# Mutating a minibinder against Cas2

The target was the CRISPR-associated endoribonuclease Cas2.

Target sequence: MILISYDISDTKLRTKFMKYILRFGNRVQMSVYEIDNSSRVLKNIMADIENEFMPKFSEADSILIMNLSASSEVIRMGHAVHDESDLLIV

Starting minibinder: SEEELERLEQVLKVIRQIYRESFEAYERIKAAIKASEGDPELRRRFRDLAASKMTFLDNLEAMFRIAFRRMASVAERMQ

Predicted structure:
Amino acid sequence: MILISYDISDTKLRTKFMKYILRFGNRVQMSVYEIDNSSRVLKNIMADIENEFMPKFSEADSILIMNLSASSEVIRMGHAVHDESDLLIV
Amino acid sequence: SEEELERLEQVLKVIRQIYRESFEAYERIKAAIKASEGDPELRRRFRDLAASKMTFLDNLEAMFRIAFRRMASVAERMQ
């Protein structure tokens, strides 16, 4: 089981990613998608995230991949949540 | 297997850490909404950001439950 969730602040980019990921899986809930359990498909998705989406990320954007297999793991692609100074300075 | 159980425990730890980080960011955004009372445009942008963070926190909670149920199932099979 592979689950993908995303925290993308720009609405256009978020919608683009949602439409992209629907090609590979089904929506479980808002912004959580279950992907086919193929390691080749996951590698292709990660390459597309890195090349087509991450260059457009804001400082606080990320995509989270949870792979629940015999060798379970969590992969974060993008940025960790920033300090409050980045969010509070206007 | 015991290795599978250990991997799932690590997954839960990582999700919990990400949840804590995201909740702290959400709290800072709420403070920014309060501090921006005199600027309606800025306040609206922070409200939109807060809503997005709340959605992500809900997603992390769901992912945590799914991983936890898998861990419980693995533990039962080992008995």
């Amino acid at each position: 089981m592979i689950l993908i969730s995303y925290d993308i602040s720009d609405t256009k980019l978020r919608t683009k990613f949602m439409k992209y990921i629907l090609r590979f899986g089904n929506r479980v809930q808002m912004s959580v998608y279950e992907i086919d359990n193929s390691s080749r498909v996951l590698k292709n998705i990660m390459a597309d995230i890195e090349n087509e989406f991450m260059p457009k990320f804001s400082e606080a954007d990320s995509i989270l991949i949870m792979n629940l297999s015999a060798s379970s793991e969590v992969i974060r692609m993008g940025h960790a949540v920033h300090d409050e100074s980045d969010l509070l300075i206007v | 297997s015991e290795e599978e159980l250990e991997r799932l425990e690590q997954v839960l730890k990582v999700i919990r850490q990400i949840y804590r980080e995201s909740f702290e960011a959400y709290e800072r955004i709420k403070a920014a909404i309060k501090a921006s009372e005199g600027d309606p445009e800025l306040r609206r942008r922070f409200r939109d950001l807060a809503a997005s963070k709340m959605t992500f926190l809900d997603n992390l909670e769901a992912m945590f439950r799914i991983a936890f149920r898998r861990m419980a199932s693995v533990a039962e099979r080992m008995q």

Every structure and binding outcome here was computed rather than measured.

## Glutamate 21 to aspartate, phenylalanine 56 to tyrosine

Now, when it came to glutamate 21 to aspartate plus phenylalanine 56 to tyrosine, predicted binding got worse. On the binder's first helix, Glu21 had formed a salt bridge with target Arg76, which the shorter aspartate lost. On the second helix, Phe56 had rested against target Tyr6 and Asp7, while tyrosine kept only Asp7. Either loss could have mattered. The starting design remained the reference, the best design so far and the basis for the next mutant.

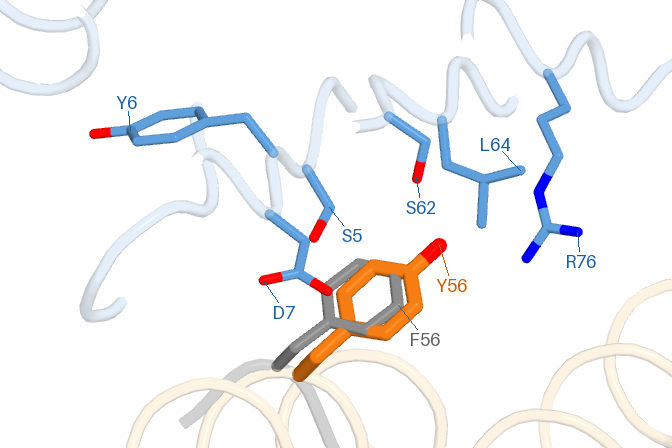
Phenylalanine 56 to tyrosine near target Tyr6 and Asp7, with the old side chain gray, the new one orange and target residues blue. The close-ups each come from a single predicted structure, whose polar contacts are dashed; the text goes by what most predictions agree on, which may be fewer bonds.

## Serine 22 to lysine, alanine 31 to tyrosine

Bottom line on serine 22 to lysine with alanine 31 to tyrosine: poorer predicted binding. Binder Ser22, in the first helix, had only grazed target Val81. Lysine leaned on that valine and formed a salt bridge with target Asp7, but also brought its positive charge near target Arg76, and repulsion may have outweighed the gain. Binder position 31 made no lasting target contact either way, though an indirect effect was possible. Neither mutation was kept.

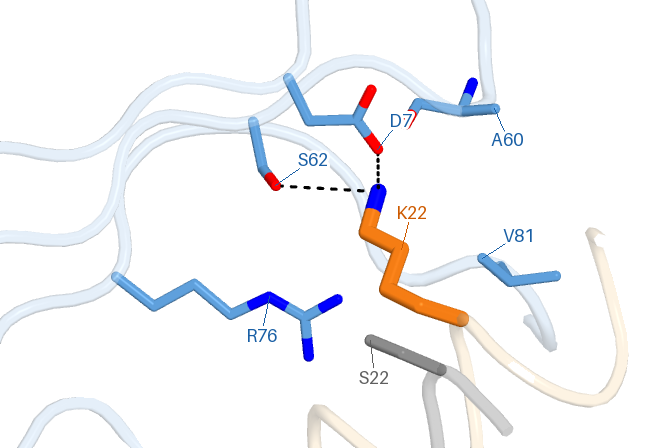
Serine 22 to lysine, with target Asp7, Arg76 and Val81.

## Leucine 8 to serine

The predicted binding outlook for leucine 8 to serine was negative. Binder Leu8, early in the first helix, had sat against target Ser72, which the small, polar replacement hardly reached. Binder Ile15 and Met63 picked up contacts elsewhere, but these apparently did not make up for the lost hydrophobic cover. Leucine stayed.

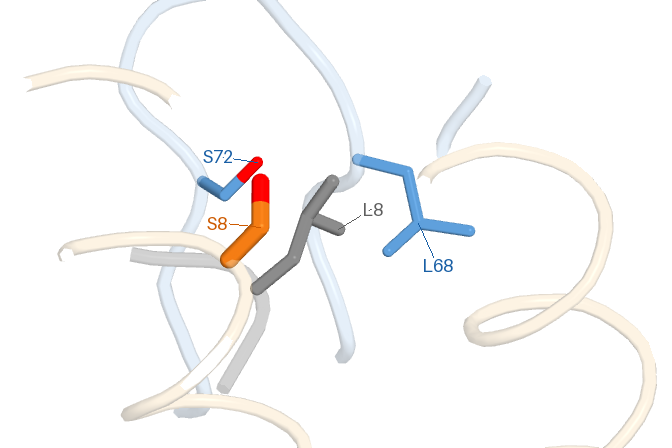
Leucine 8 to serine beside target Leu68 and Ser72.

## Lysine 53 to tryptophan, phenylalanine 56 to glutamine

With lysine 53 to tryptophan and phenylalanine 56 to glutamine, predicted binding got much worse. In the reference, these second-helix neighbors both met target Asp7: Lys53 through a salt bridge, and Phe56 with a ring that also touched target Tyr6. The mutant could not be placed reliably on the target, so there were no new contacts to read. Losing a charge pair and an aromatic surface together was a plausible cause, and the mutant was dropped.

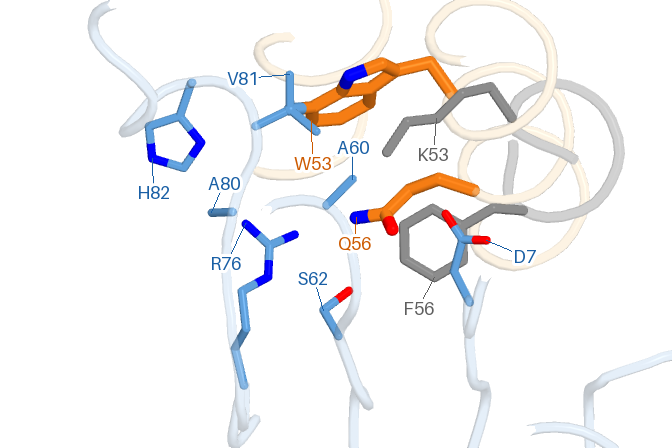
Lysine 53 to tryptophan and phenylalanine 56 to glutamine, with target Asp7, Ala60 and Ser62.

## Serine 22 to aspartate

Bottom line on serine 22 to aspartate: weaker modelled binding. The binder traded a glancing contact with target Val81 for a salt bridge to target Arg76, while binder Thr55 lost touch with target Met30. Both charges had now made a salt bridge from position 22 without a better result. Perhaps stripping water from a charge here cost more than the pairing returned. Serine was retained.

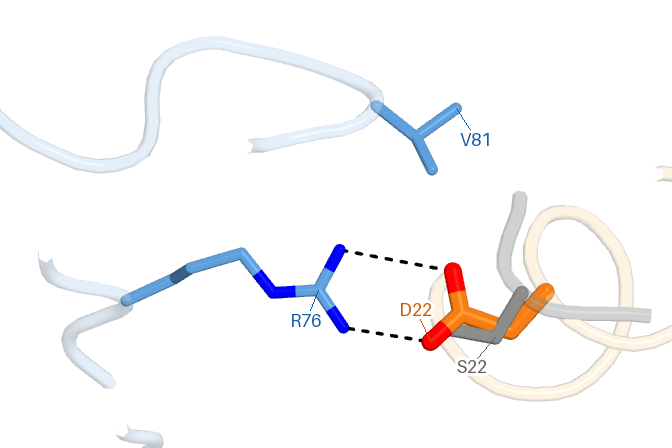
Serine 22 to aspartate near target Arg76 and Val81.

## Leucine 8 to tryptophan

For leucine 8 to tryptophan, the computed binding outlook was strongly negative. Despite its size, the binder's new ring only skimmed target Leu68, Ser69 and Ser72, where leucine had fitted against Ser72. Binder Thr55 again lost target Met30. Together with the serine result, this suggested a site suited to a medium-sized hydrophobic side chain. The reference stood.

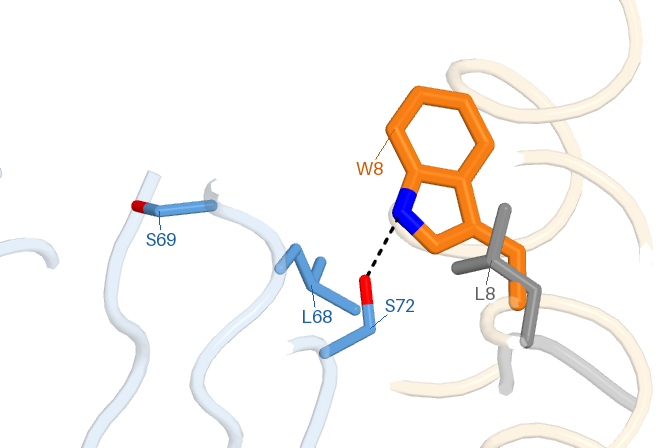
Leucine 8 to tryptophan, with target Leu68, Ser69 and Ser72.

## Asparagine 59 to tyrosine, arginine 70 to tryptophan

When it came to asparagine 59 to tyrosine plus arginine 70 to tryptophan, expected binding fell sharply. In the binder's second helix, Asn59 had hydrogen-bonded to target Ser5, Gln29 and the Met30 backbone, with target Ser31 and Val32 close around it. Binder Arg70 had bonded to the backbone of target Leu68. The mutant gave no trustworthy complex and was discarded. The rings may have been too bulky, though their effects could not be separated.

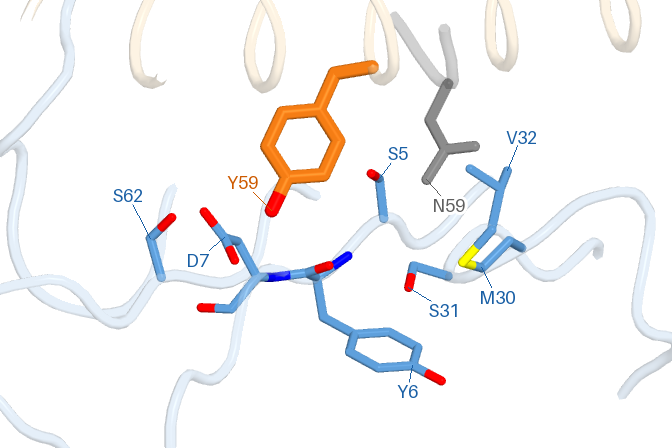
Asparagine 59 to tyrosine among target Ser5, Met30, Ser31 and Val32.

## Asparagine 59 to arginine, methionine 63 to leucine

Bottom line on asparagine 59 to arginine with methionine 63 to leucine: far poorer predicted binding. Binder Met63, one helical turn beyond Asn59, had lain on target Leu64 and Met66. Again the model found no convincing arrangement. A long, charged arginine may have crowded the snug site at 59, or branched leucine may have fitted less well than flexible methionine. Neither was carried forward.

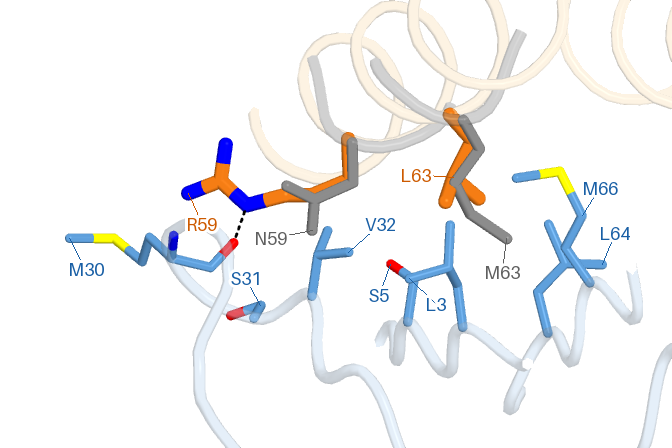
Asparagine 59 to arginine and methionine 63 to leucine, with target Val32, Leu64 and Met66.

## Arginine 7 to asparagine, methionine 63 to glycine

The predicted binding outlook for arginine 7 to asparagine plus methionine 63 to glycine was very poor. Binder Arg7, in the first helix, had touched target Ser72. Glycine at 63 removed the whole side chain that had covered target Leu64 and Met66, which made it the likelier culprit, though it was not tested alone. With no dependable binding geometry, this mutant was also set aside.

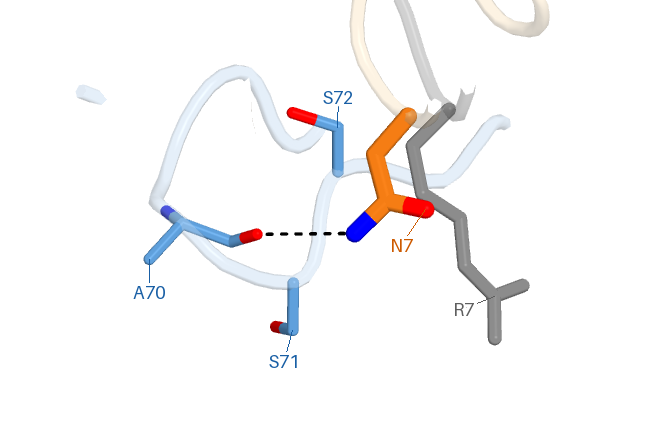
Arginine 7 to asparagine near target Ala70, Ser71 and Ser72.

## Arginine 7 to glycine, leucine 49 to isoleucine

Now, with arginine 7 to glycine and leucine 49 to isoleucine, predicted binding got better. Binder Gly7 kept just a trace of the contact with target Ser72, so the arginine was evidently dispensable. In the second helix, Leu49 had only brushed target Ser9, whereas isoleucine settled against target Val90. That hydrophobic contact might have helped, but the credit belonged to the pair. This mutant became the reference.

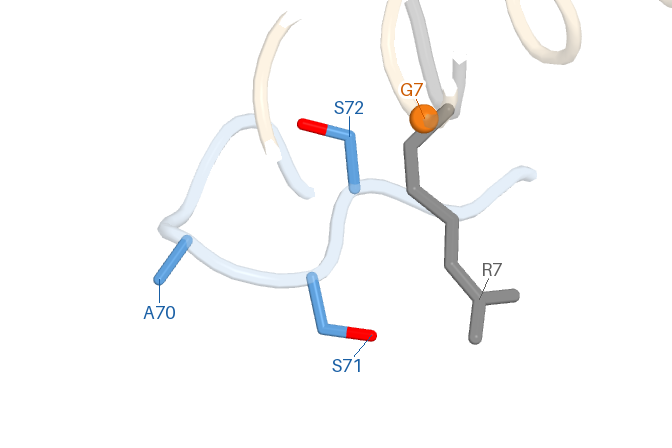
Arginine 7 to glycine, with target Ala70, Ser71 and Ser72.

## Valine 11 to isoleucine, arginine 45 to leucine

Bottom line on valine 11 to isoleucine with arginine 45 to leucine: much poorer computed binding. Val11, in the binder's first helix, had nestled among target Met66, Ser72, Glu73 and Val74. Isoleucine kept all of these and added target Leu68, but binder Ile66 and Ala67 lost their contacts with target Met66 and Leu68, respectively. The extra bulk may have nudged the second helix away. On that helix, Leu45 also gave up the arginine's contact with target Val90. Both mutations were dropped.

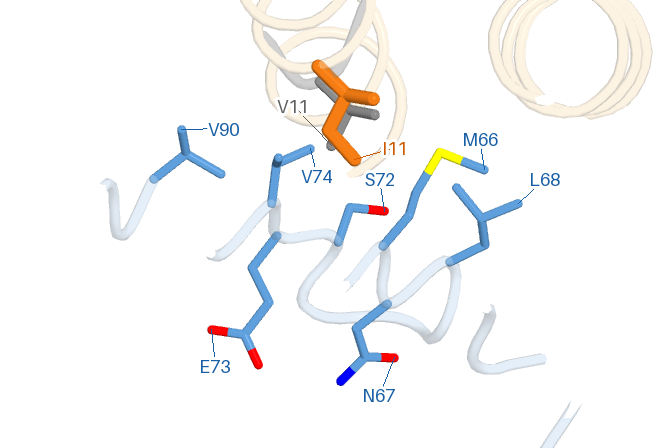
Valine 11 to isoleucine among target Met66, Leu68, Ser72, Glu73 and Val74.

## Asparagine 59 to glycine

For asparagine 59 to glycine, the predicted binding outlook was positive. The binder surrendered hydrogen bonds to target Gln29 and the Met30 backbone, leaving only faint contact with target Gln29 and Val32. In exchange, binder Phe56 gained target Tyr6 and Leu64, and binder Glu4 reached target Ala70, although binder Ile66 lost target Met66.

Removing the side chain probably let the helix seat better, enough to offset the lost bonds and glycine's usual cost to helix stability. This also fitted the poor showing of the mutants carrying tyrosine or arginine here. Gly59 joined Gly7 and Ile49 in the new reference.

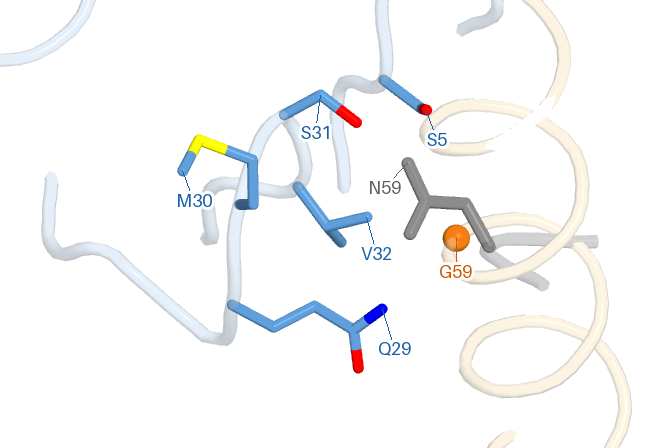
Asparagine 59 to glycine beside target Gln29, Met30 and Val32.

## Isoleucine 18 to methionine

When it came to isoleucine 18 to methionine, modelled binding got worse. Both side chains reached from the binder's first helix to target Leu64 and Arg76, but in the mutant, binder Phe56 no longer touched Leu64. The stiffer, branched isoleucine may have better supported the packing of both helices around that leucine, and it was kept.

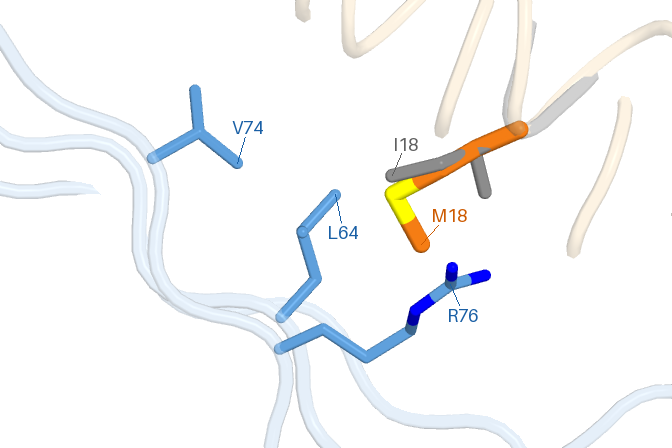
Isoleucine 18 to methionine, with target Leu64, Val74 and Arg76.

## Lysine 13 to arginine

Bottom line on lysine 13 to arginine: predicted binding essentially unaffected. This first-helix position of the binder had no persistent target contact before or after, and the swap preserved its charge. The reference kept lysine.

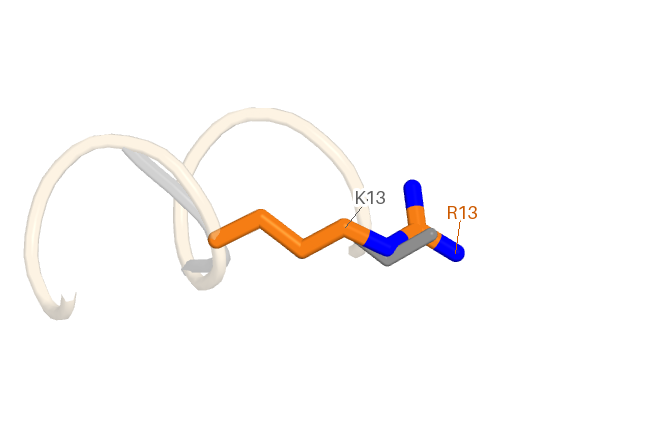
Lysine 13 to arginine, with no target residue near enough to draw.

## Glutamine 10 to serine

The computed binding outlook for glutamine 10 to serine was about neutral. Neither residue engaged the target from this spot on the binder's first helix, so shortening a polar side chain presumably cost little. The reference was unchanged.

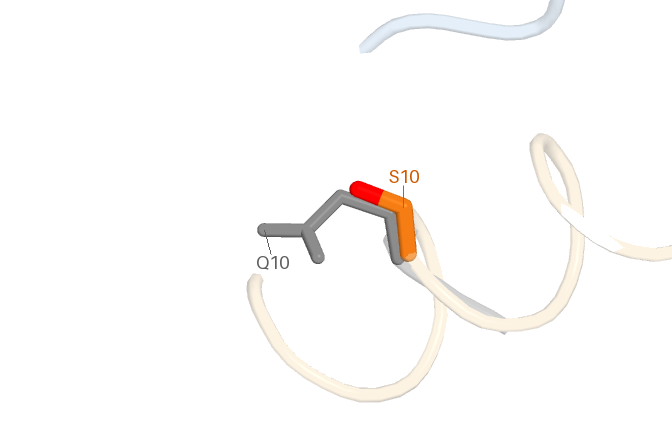
Glutamine 10 to serine, with no target residue close enough to appear.

## Methionine 63 to phenylalanine

With methionine 63 to phenylalanine, predicted binding got worse. In the reference, binder Met63 spanned Leu3, Ser5, Leu64 and Met66 on the target's strands. The ring added target Ile4 and Val32, and binder Ile66 regained target Met66. However, binder Phe56 lost target Leu64 and binder Ala67 lost target Leu68. A rigid ring may have propped up the helix at its neighbors' expense. Methionine stayed.

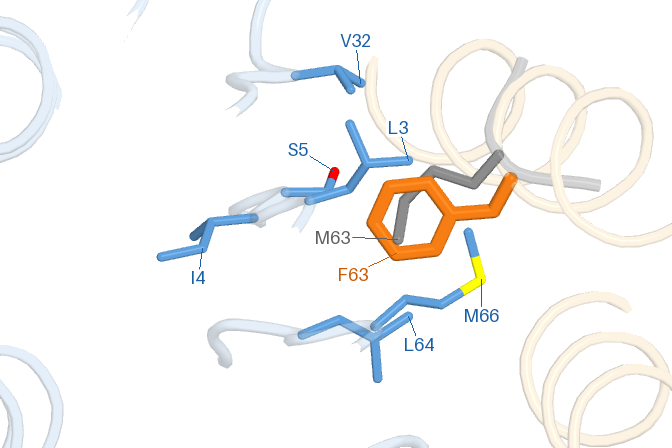
Methionine 63 to phenylalanine over target Leu3, Ser5, Val32, Leu64 and Met66.

## Lysine 53 to tyrosine, phenylalanine 56 to asparagine

Bottom line on lysine 53 to tyrosine with phenylalanine 56 to asparagine: far weaker expected binding. Binder Lys53 had paired with target Asp7 and hydrogen-bonded to the backbone of target Ala60, while binder Phe56 covered target Tyr6, Asp7 and Leu64. No credible complex emerged. As with tryptophan and glutamine earlier, an aromatic at 53 and an amide at 56 apparently could not replace that chemistry, and the reference held.

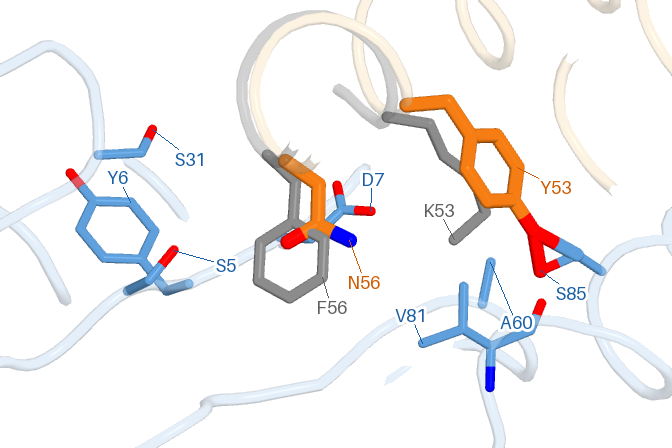
Lysine 53 to tyrosine and phenylalanine 56 to asparagine, with target Tyr6, Asp7 and Ala60.

## Arginine 45 to serine, methionine 63 to tyrosine

For arginine 45 to serine plus methionine 63 to tyrosine, the predicted binding outlook was strongly negative. Binder Arg45 had hydrogen-bonded to the backbone of target Val90, which serine scarcely reached. Binder Tyr63 kept methionine's partners, added target Val32, and hydrogen-bonded to target Ser5 and the backbones of target Leu3, Ser5 and Leu64. Yet binder Ala67 lost target Leu68, just as with phenylalanine. Ring bulk, a buried hydroxyl or the missing arginine could each have contributed. Neither mutation was kept.

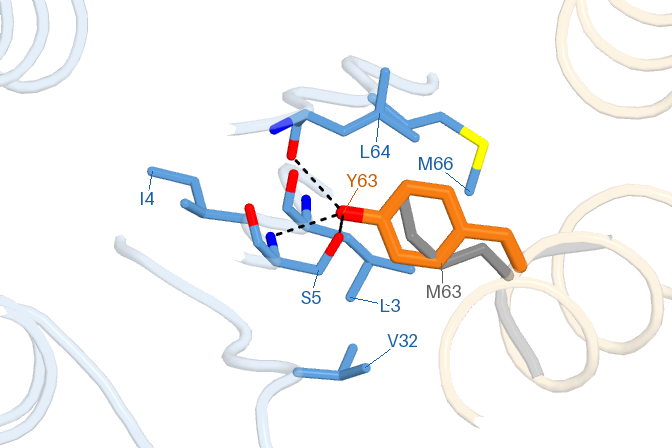
Methionine 63 to tyrosine over target Leu3, Ser5, Val32, Leu64 and Met66.

## The final design and what Cas2 favors

The best design carried arginine 7 to glycine, leucine 49 to isoleucine and asparagine 59 to glycine. It was predicted to bind far better than the start, with a confidently modelled interface.

Final minibinder: SEEELEGLEQVLKVIRQIYRESFEAYERIKAAIKASEGDPELRRRFRDIAASKMTFLDGLEAMFRIAFRRMASVAERMQ

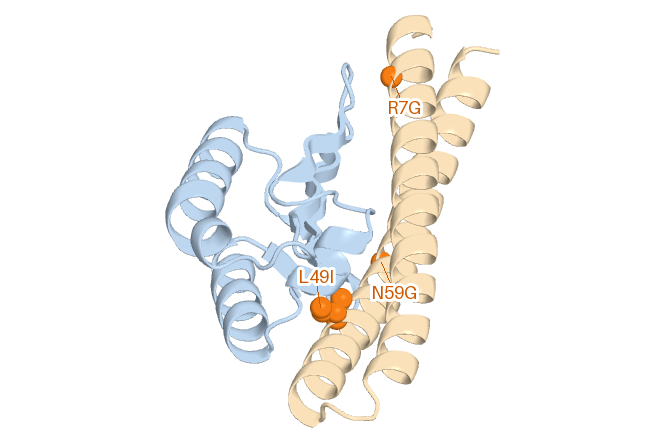
The final complex, with the target pale blue, the binder pale orange and side chains that differ from the start as orange spheres.

The predictions favored a closely fitted hydrophobic face across the target's strands. On the binder, that meant a small branched Val11 by target Met66 and Val74, Ile18 and aromatic Phe56 around target Leu64, and flexible Met63 across target Leu3, Leu64 and Met66. Binder Leu8 beat both a smaller and a larger replacement. Binder position 59 did best with no side chain, positions 10 and 13 tolerated polar swaps, and Ile49, which ended up against target Ala60, helped or was at least tolerated alongside Gly7.

The favored designs also kept long charged side chains on the binder: Glu21 for target Arg76, Lys53 for target Asp7, and Arg45 for the backbone of target Val90. The evidence for these, as for Val11 and Phe56, came from double mutants and was less certain.

The predictions argued against charge at binder position 22, rings at 8 and 63, and bulk at 59. Above all, they did not favor adding contacts at one position when its neighbors lost their fit against the target.